# Reading nanobody swaps against Geminicoccus ribose-phosphate pyrophosphokinase

The surface this nanobody covers on Geminicoccus ribose-phosphate pyrophosphokinase consists mainly of two loops and the helices beside them. One loop carries a proline and a valine, with charged residues on either side. The other is rich in small residues, and a nearby helix presents alanines, a glutamine and a phenylalanine.

Target sequence: MKRDWPEPRPERTVIDPERLERILVQAAREGRPVSYRQVLDMFGQRLGSGTVGHLCRVLGVVDRARAEHGLPELACLVVRASDGQPGAGYFAAGDPQDPDARAALVARRQEQAFAWAGSL

Starting nanobody: QVQLVESGGGLVQAGGSLRLSCAASGFTASVYFRAWFRRAPGKEREFVAYIYNVSGHTEYTDSVKGRFTISRDHAKNTVSLQMNSLRPEDTAVYYCAKVYNWEYDTASYWGQGTRVTVSA

Here is the predicted structure of the unmutated complex.
Amino acid sequence: MKRDWPEPRPERTVIDPERLERILVQAAREGRPVSYRQVLDMFGQRLGSGTVGHLCRVLGVVDRARAEHGLPELACLVVRASDGQPGAGYFAAGDPQDPDARAALVARRQEQAFAWAGSL
Amino acid sequence: QVQLVESGGGLVQAGGSLRLSCAASGFTASVYFRAWFRRAPGKEREFVAYIYNVSGHTEYTDSVKGRFTISRDHAKNTVSLQMNSLRPEDTAVYYCAKVYNWEYDTASYWGQGTRVTVSA
């Protein structure tokens, strides 16, 4: 049984950082991740390497601005539905390469986002 | 190796309650959901409830909202399903599951199931 998803795709819109942040703040308040497909669907965009790449760049814009204000990142909430982890490009050079260590790192960063959102 | 063992099923009259439990072993610290699914006689397996391991966020299929509560015990690595106000249509084999793909009704790992029978 699939979880319900809107059958018609919404009108294509630009992935603007302000709307992306609001979507992810709401996910953080709910304590849940979102998939790349779910986020792209909200902007009427198809899942693909080009659109995922664009989404990742806009996530970078959002998180750089948040870091300037001492706020936890939100990119850790955007994950592949297949294994619950962000794509390989999410991890920085100093981050672990071991899959279990990566999963633990992601969980810790998500906990920080959830804790922040719960104080709102 | 991941292992899931359900317990707590049985025969109960309509309007009664049961509490299902799921013991898990072999899990690593990961970004995943714990879920309950059920299969009624002659029907396909359907989603019942899930809980996100990182945050404790829960969701329920509409037919059980307000009657069923999923919960977790980190220390015992167990997930429970409290089922109140049971109806004959809740009769099914209930399966505990570990799920990465919350957008689909397929699980990465299944238990063997515990039978619940609700008599009129």

All structures and binding effects here are computed, and none has been checked by experiment. Numbering runs sequentially along each chain and follows no antibody scheme. Every swap is in the nanobody, and each mutant is compared with the baseline, meaning the best design so far.

## 1. Tyr100Lys

When Tyr100Lys is introduced in CDR3, the predicted complex is weaker. The tyrosine rests against target Asp83, so a lysine might seem a natural partner, but the mutant cannot be placed reliably on the target. A broad ring may suit this loop better than a flexible charged chain. Tyr100 stays.

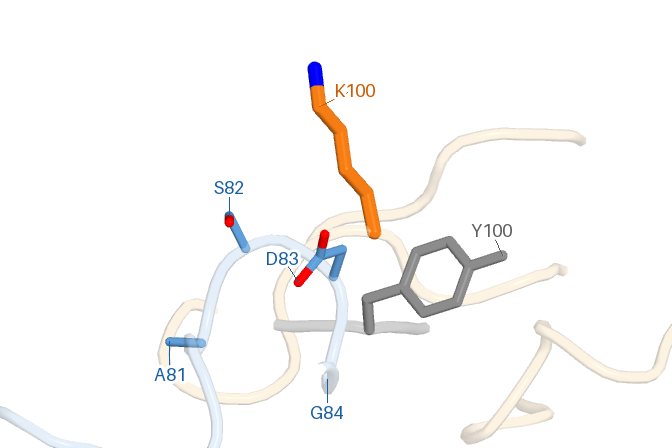
Tyr100Lys, with the old side chain in gray, the new one in orange, and target Ala81, Ser82, Asp83 and Gly84 in blue. Each close-up shows one of several predicted models, with close polar atoms joined by dashes; the text goes by what most predictions agree on, which may be fewer bonds.

## 2. Asn101Met

The modelled grip of the Asn101Met mutant tightens. This CDR3 asparagine makes a backbone-to-backbone hydrogen bond with target Ala81, whereas methionine lies against target Pro33, Val34, Val79 and Ala81. Covering nonpolar surface on both loops probably explains the gain. Nearby contacts shift too: binder Tyr52 settles against target Gln110, while binder Trp102 leaves target Val34 and Ser35. Met101 joins the baseline.

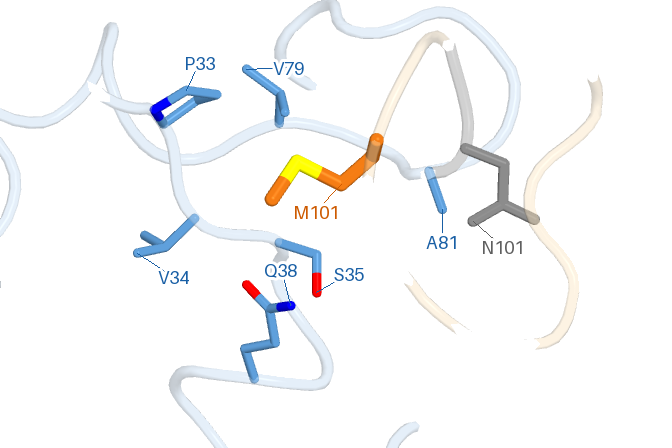
Asn101Met among target Pro33, Val34, Val79 and Ala81.

## 3. Tyr52Ile

Bottom line on Tyr52Ile: much poorer predicted binding. In CDR2, the tyrosine touches target Pro33, Gln110 and Phe114 and hydrogen-bonds to that glutamine. The mutant has no dependable bound structure, but isoleucine lacks both the ring and the hydroxyl, which suggests that hydrophobicity alone is insufficient here. Tyr52 is kept.

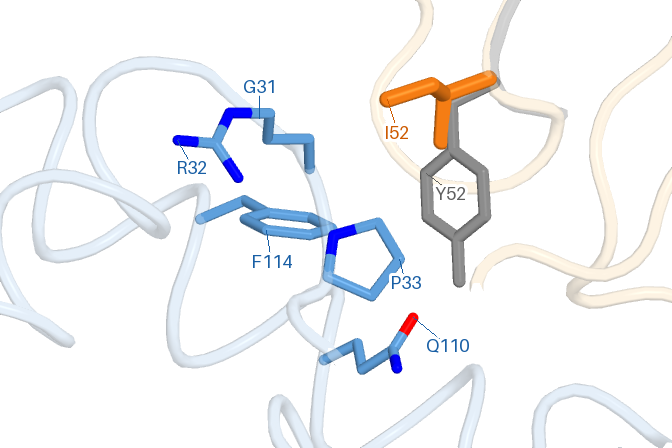
Tyr52Ile laid onto the earlier design's pose, beside target Pro33, Gln110 and Phe114.

## 4. His57Arg

With His57Arg in CDR2, the computed complex is weaker. Arginine preserves the hydrogen bond to the backbone of target Glu30 and still touches Glu30 and Gly31, but loses histidine's contact with target Arg32. Placing one positive charge beside another may be the problem. The baseline keeps His57.

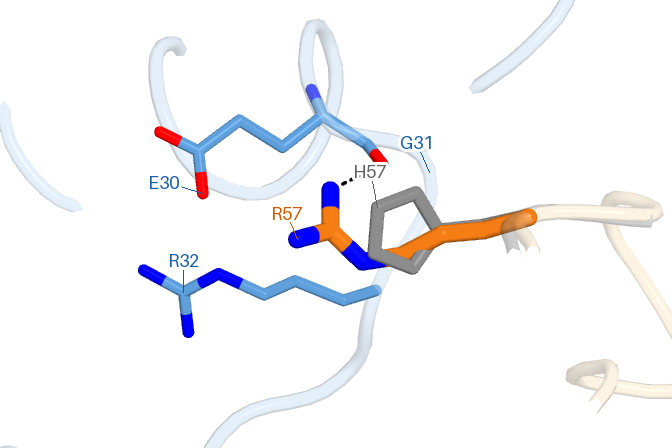
His57Arg next to target Glu30, Gly31 and Arg32.

## 5. Tyr104His

The predicted grip of the Tyr104His mutant neither tightens nor loosens appreciably. This CDR3 tyrosine only grazes target Arg37, and histidine finds no lasting partner, so there seems to be little to lose. The swap is not carried forward.

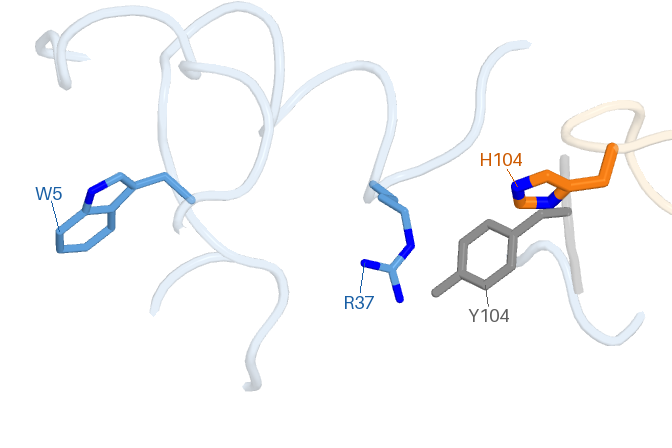
Tyr104His with target Trp5 and Arg37.

## 6. Tyr100Lys

Bottom line on Tyr100Lys, now alongside Met101: much poorer modelled binding. In this baseline the ring spans target Ser82, Asp83 and Gly84. Lysine reaches only Ser82 and forms no salt bridge with Asp83, apparently giving up coverage of the loop for nothing in return. Tyr100 remains.

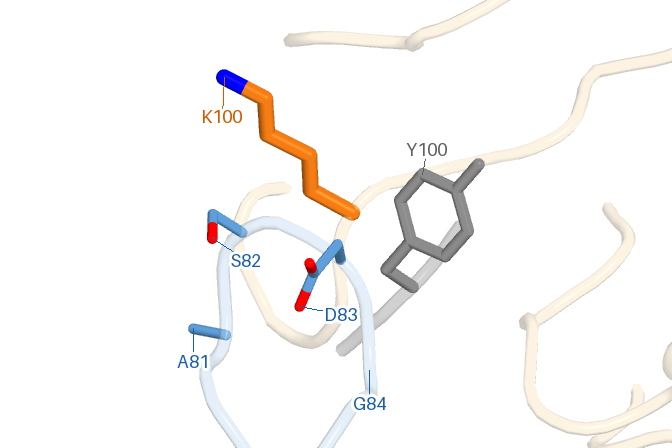
Tyr100Lys beside the target loop from Ala81 to Gly84.

## 7. Val54Met

When Val54Met goes into CDR2, the predicted complex is far weaker. Both side chains touch target Ala107 and Phe114, so the direct contacts do not explain the drop. Elsewhere, binder Val31 loses target Val106 and binder Tyr52 fits less closely against target Gln110, hinting that the longer chain displaces its neighbours. Val54 stays.

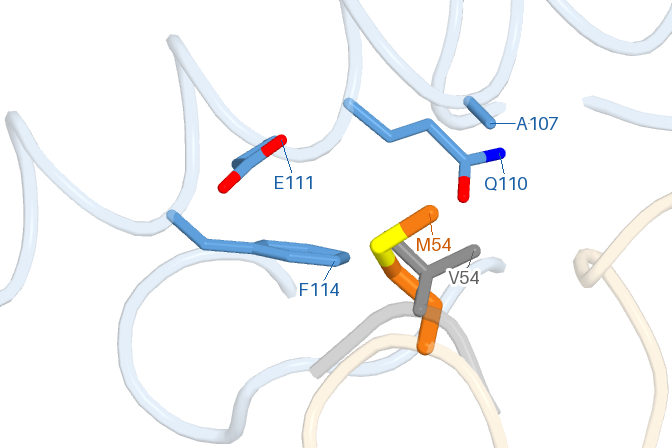
Val54Met facing target Ala107, Gln110, Glu111 and Phe114.

## 8. Glu103Arg

The computed grip of the Glu103Arg mutant loosens sharply. This CDR3 glutamate hydrogen-bonds to target Ser35 and forms a salt bridge with target Arg37. Arginine holds neither partner and is probably repelled by Arg37. The backbone hydrogen bond from binder Trp102 to target Gln38 also disappears. Glu103 is retained.

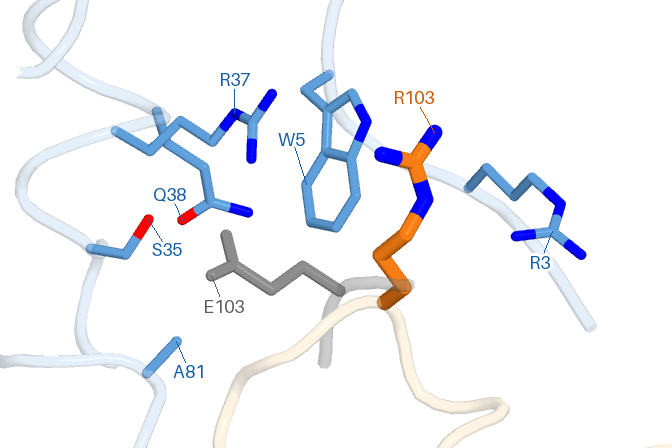
Glu103Arg near target Ser35, Arg37 and Gln38.

## 9. Val31Tyr

Bottom line on Val31Tyr: binding is expected to be far poorer. The CDR1 valine nestles against Ala103, Val106 and Ala107 on the target helix. A tyrosine ring may be too large for such a close approach, although the mutant's placement is too uncertain to confirm a clash. Val31 stays.

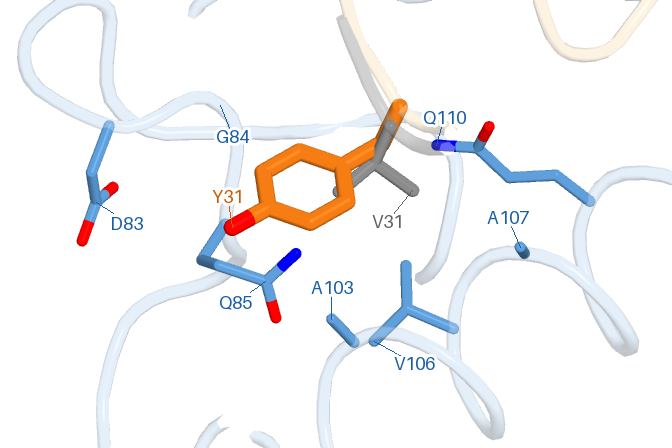
Val31Tyr beside target Ala103, Val106 and Ala107.

## 10. Glu103Ser

When Glu103Ser is introduced, the modelled complex is weaker. Short, neutral serine loses the bonds to target Ser35 and Arg37, and binder Trp102 again loses its bond to target Gln38. The penalty is smaller than with arginine, consistent with removing an attraction without adding a repulsion. The baseline is unchanged.

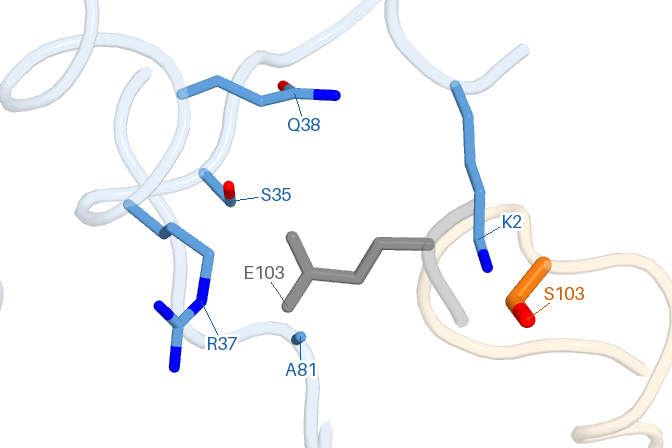
Glu103Ser with target Ser35, Arg37, Gln38 and Ala81.

## 11. Met101Arg

The predicted grip of the Met101Arg mutant loosens greatly. Methionine covers target Pro33, Val34, Val79 and Ala81, and no trustworthy bound arrangement emerges with arginine. It has the length, but burying its charge against these nonpolar residues is likely to be costly. Met101 is kept.

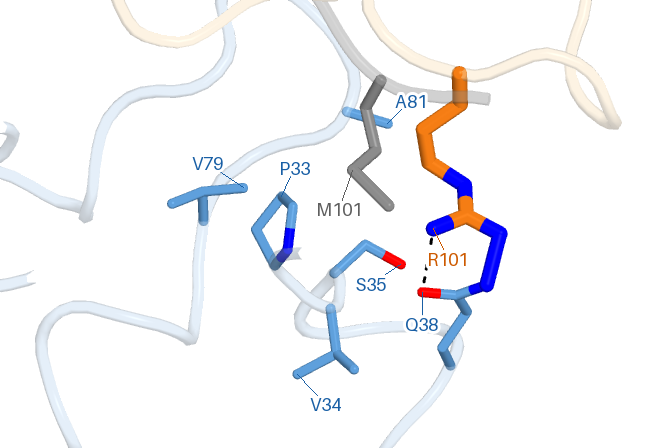
Met101Arg among target Pro33, Val34, Val79 and Ala81.

## 12. Val54Gln

Bottom line on Val54Gln: much poorer computed binding. Glutamine gains a hydrogen bond to the backbone of target Ala107 but loses target Phe114, while binder Val31 loses target Ala103. Together with the methionine result, this suggests a site for a compact nonpolar residue, where an added hydrogen bond cannot make up for a worse fit. Val54 remains.

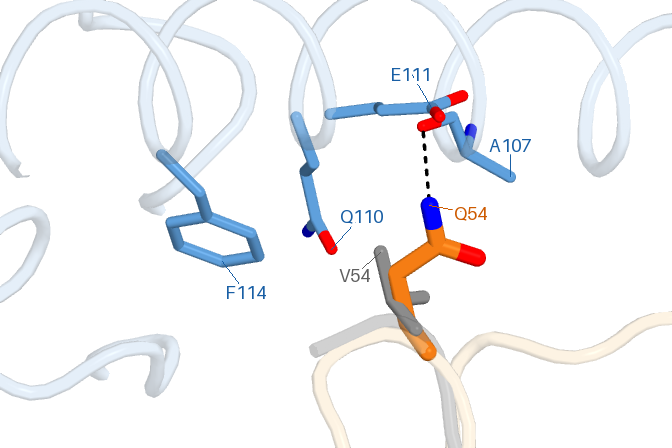
Val54Gln alongside target Ala107, Gln110, Glu111 and Phe114.

## 13. Val31Phe

With Val31Phe, the predicted complex is far weaker. Valine's fit against target Ala103, Val106 and Ala107 gives way to a binding mode that cannot be pinned down. Since phenylalanine fares like tyrosine, ring bulk is a likelier cause than the hydroxyl. The swap is dropped.

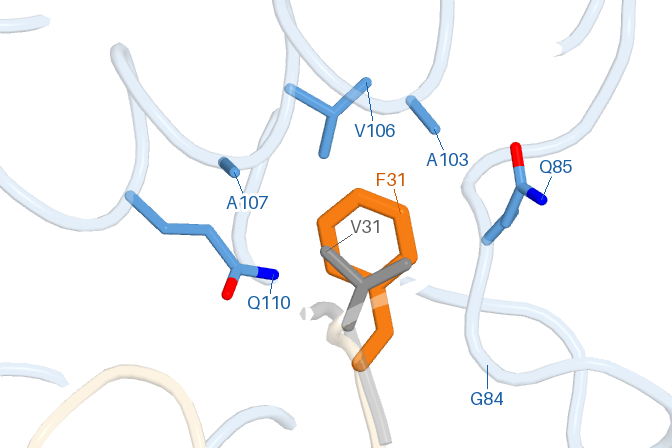
Val31Phe near target Ala103, Val106, Ala107 and Gln110.

## 14. Tyr104Arg

The modelled grip of the Tyr104Arg mutant tightens. Tyrosine only brushes target Arg37, and arginine has no persistent target contact, so direct interactions do not account for the gain. Binder Thr106 does acquire a hydrogen bond to the backbone of target Ala81. Arginine may help CDR3 settle in a way that histidine does not. Arg104 joins Met101 in the baseline.

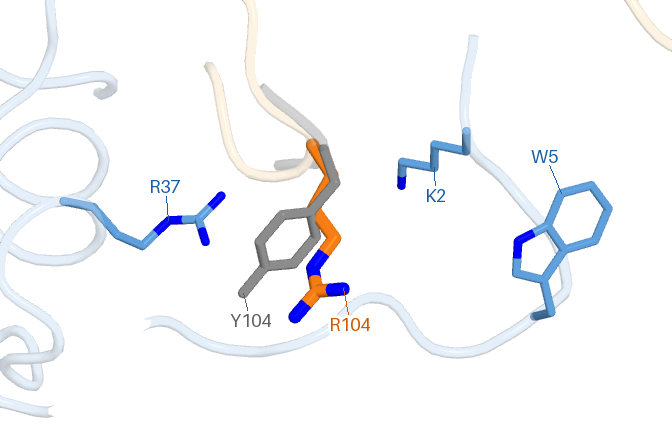
Tyr104Arg with target Lys2, Trp5 and Arg37.

## 15. Tyr100Lys

Bottom line on Tyr100Lys with Met101 and Arg104 present: far poorer predicted binding. The tyrosine still lies across target Ser82, Asp83 and Gly84, and the mutant finds no convincing position. Lysine has now lost in three backgrounds, which argues that the ring's contact is worth more than a positive charge here. Tyr100 stays.

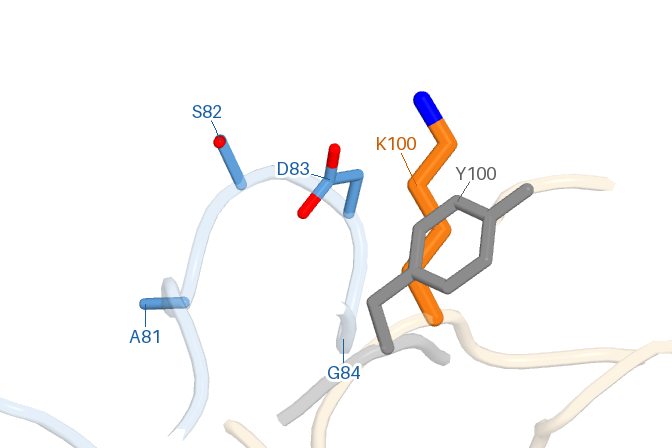
Tyr100Lys next to target Ala81, Ser82, Asp83 and Gly84.

## 16. Tyr50His

When Tyr50His is introduced in CDR2, the computed complex is weaker. Neither residue touches the target consistently, yet the hydrogen bond from binder Thr106 to target Ala81 is lost. The cause is unclear, though the tyrosine may support the binding loops from within the nanobody. Tyr50 is retained.

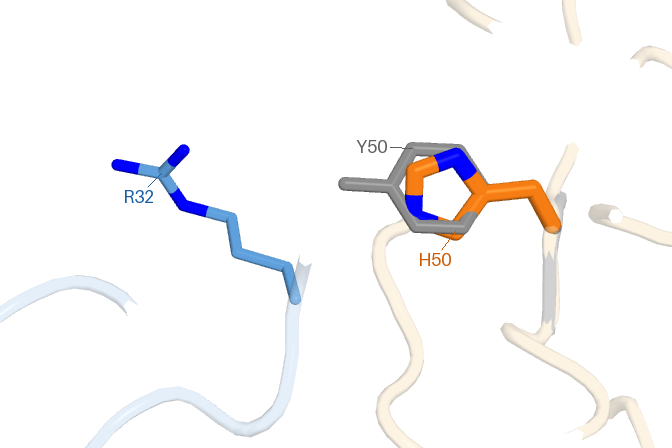
Tyr50His shown with target Arg32.

## 17. Tyr52Leu

The grip of the Tyr52Leu mutant is predicted to loosen drastically. Its bound geometry is uncertain, but leucine's side chain cannot reproduce the hydrogen bond to target Gln110 and probably fits target Pro33 and Phe114 less well than a flat ring. As with isoleucine, ring and hydroxyl go together, so their contributions cannot be separated. Tyr52 stays.

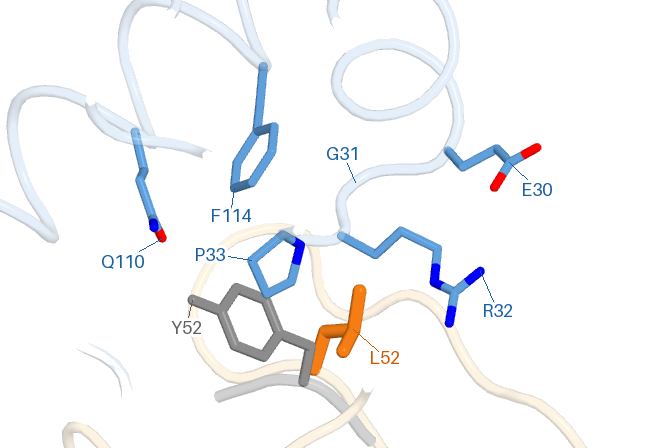
Tyr52Leu superimposed on the earlier design's pose, with target Pro33, Gln110 and Phe114.

## 18. Met101Asn

Bottom line on Met101Asn, which restores the starting residue: much poorer modelled binding. Methionine now contacts target Pro33, Val34, Ser35 and Ala81, whereas asparagine merely skims Ala81. Binder Tyr100 also loses target Gly84, and binder Thr106 loses its bond to target Ala81. Methionine appears to anchor the surrounding CDR3, and it is kept.

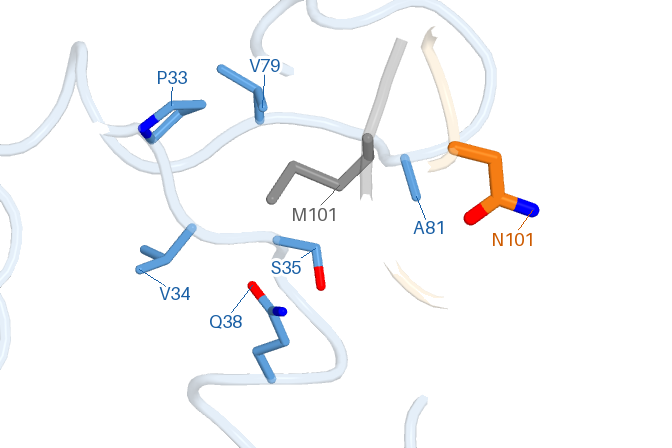
Met101Asn beside target Pro33, Val34, Ser35 and Ala81.

## 19. Met101Ile

When Met101Ile is introduced, the predicted complex is far weaker. Isoleucine still meets target Pro33, Val34 and Ala81 but misses Ser35. Binder Glu103 and Thr106 both lose target Ala81, and binder Tyr52 sits less snugly on target Gln110. Shape seems to matter as well as hydrophobicity, since a shorter, branched chain may be unable to follow methionine's path. Met101 remains.

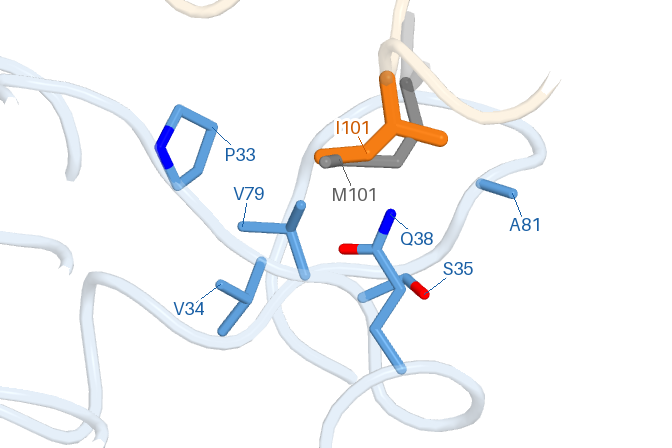
Met101Ile among target Pro33, Val34, Ser35 and Ala81.

## What this target wants from a binder

The best design carries Asn101Met and Tyr104Arg. It is predicted to bind far better than the starting nanobody, and its interface is modelled with confidence.

Final nanobody: QVQLVESGGGLVQAGGSLRLSCAASGFTASVYFRAWFRRAPGKEREFVAYIYNVSGHTEYTDSVKGRFTISRDHAKNTVSLQMNSLRPEDTAVYYCAKVYMWERDTASYWGQGTRVTVSA

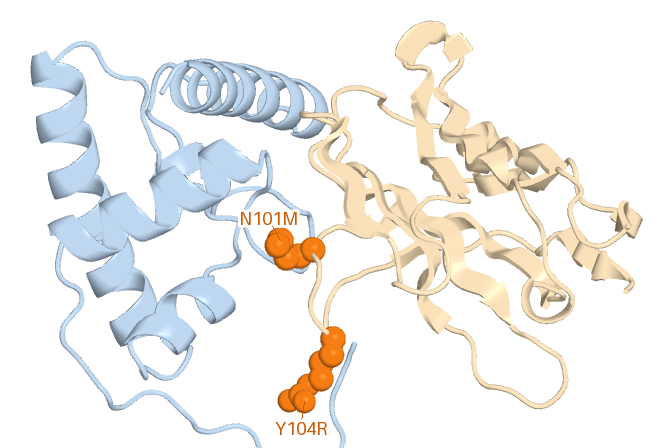
The final complex, with the target in pale blue, the nanobody in pale orange, and the Asn101Met and Tyr104Arg side chains as orange spheres.

In CDR3, the predictions favor a long, unbranched nonpolar residue at 101 to span the target's two loops. They also favor Tyr100 across target Ser82 to Gly84, and Glu103 paired with target Ser35 and Arg37. Against the target helix, they favor compact valines at binder positions 31 and 54, with Tyr52 linking target Pro33 to Gln110 and Phe114. Binder His57 is preferred to arginine beside target Arg32. Binder Arg104 and Tyr50 seem to help indirectly, so a position without contacts can still matter.

The swaps to avoid, on these predictions, are rings at binder position 31, longer chains at 54, aliphatic replacements at 52, polar or branched residues at 101, and loss of the acid at 103. A positive charge at 57, 100 or 103 is also disfavored, even where an acidic target residue lies close by.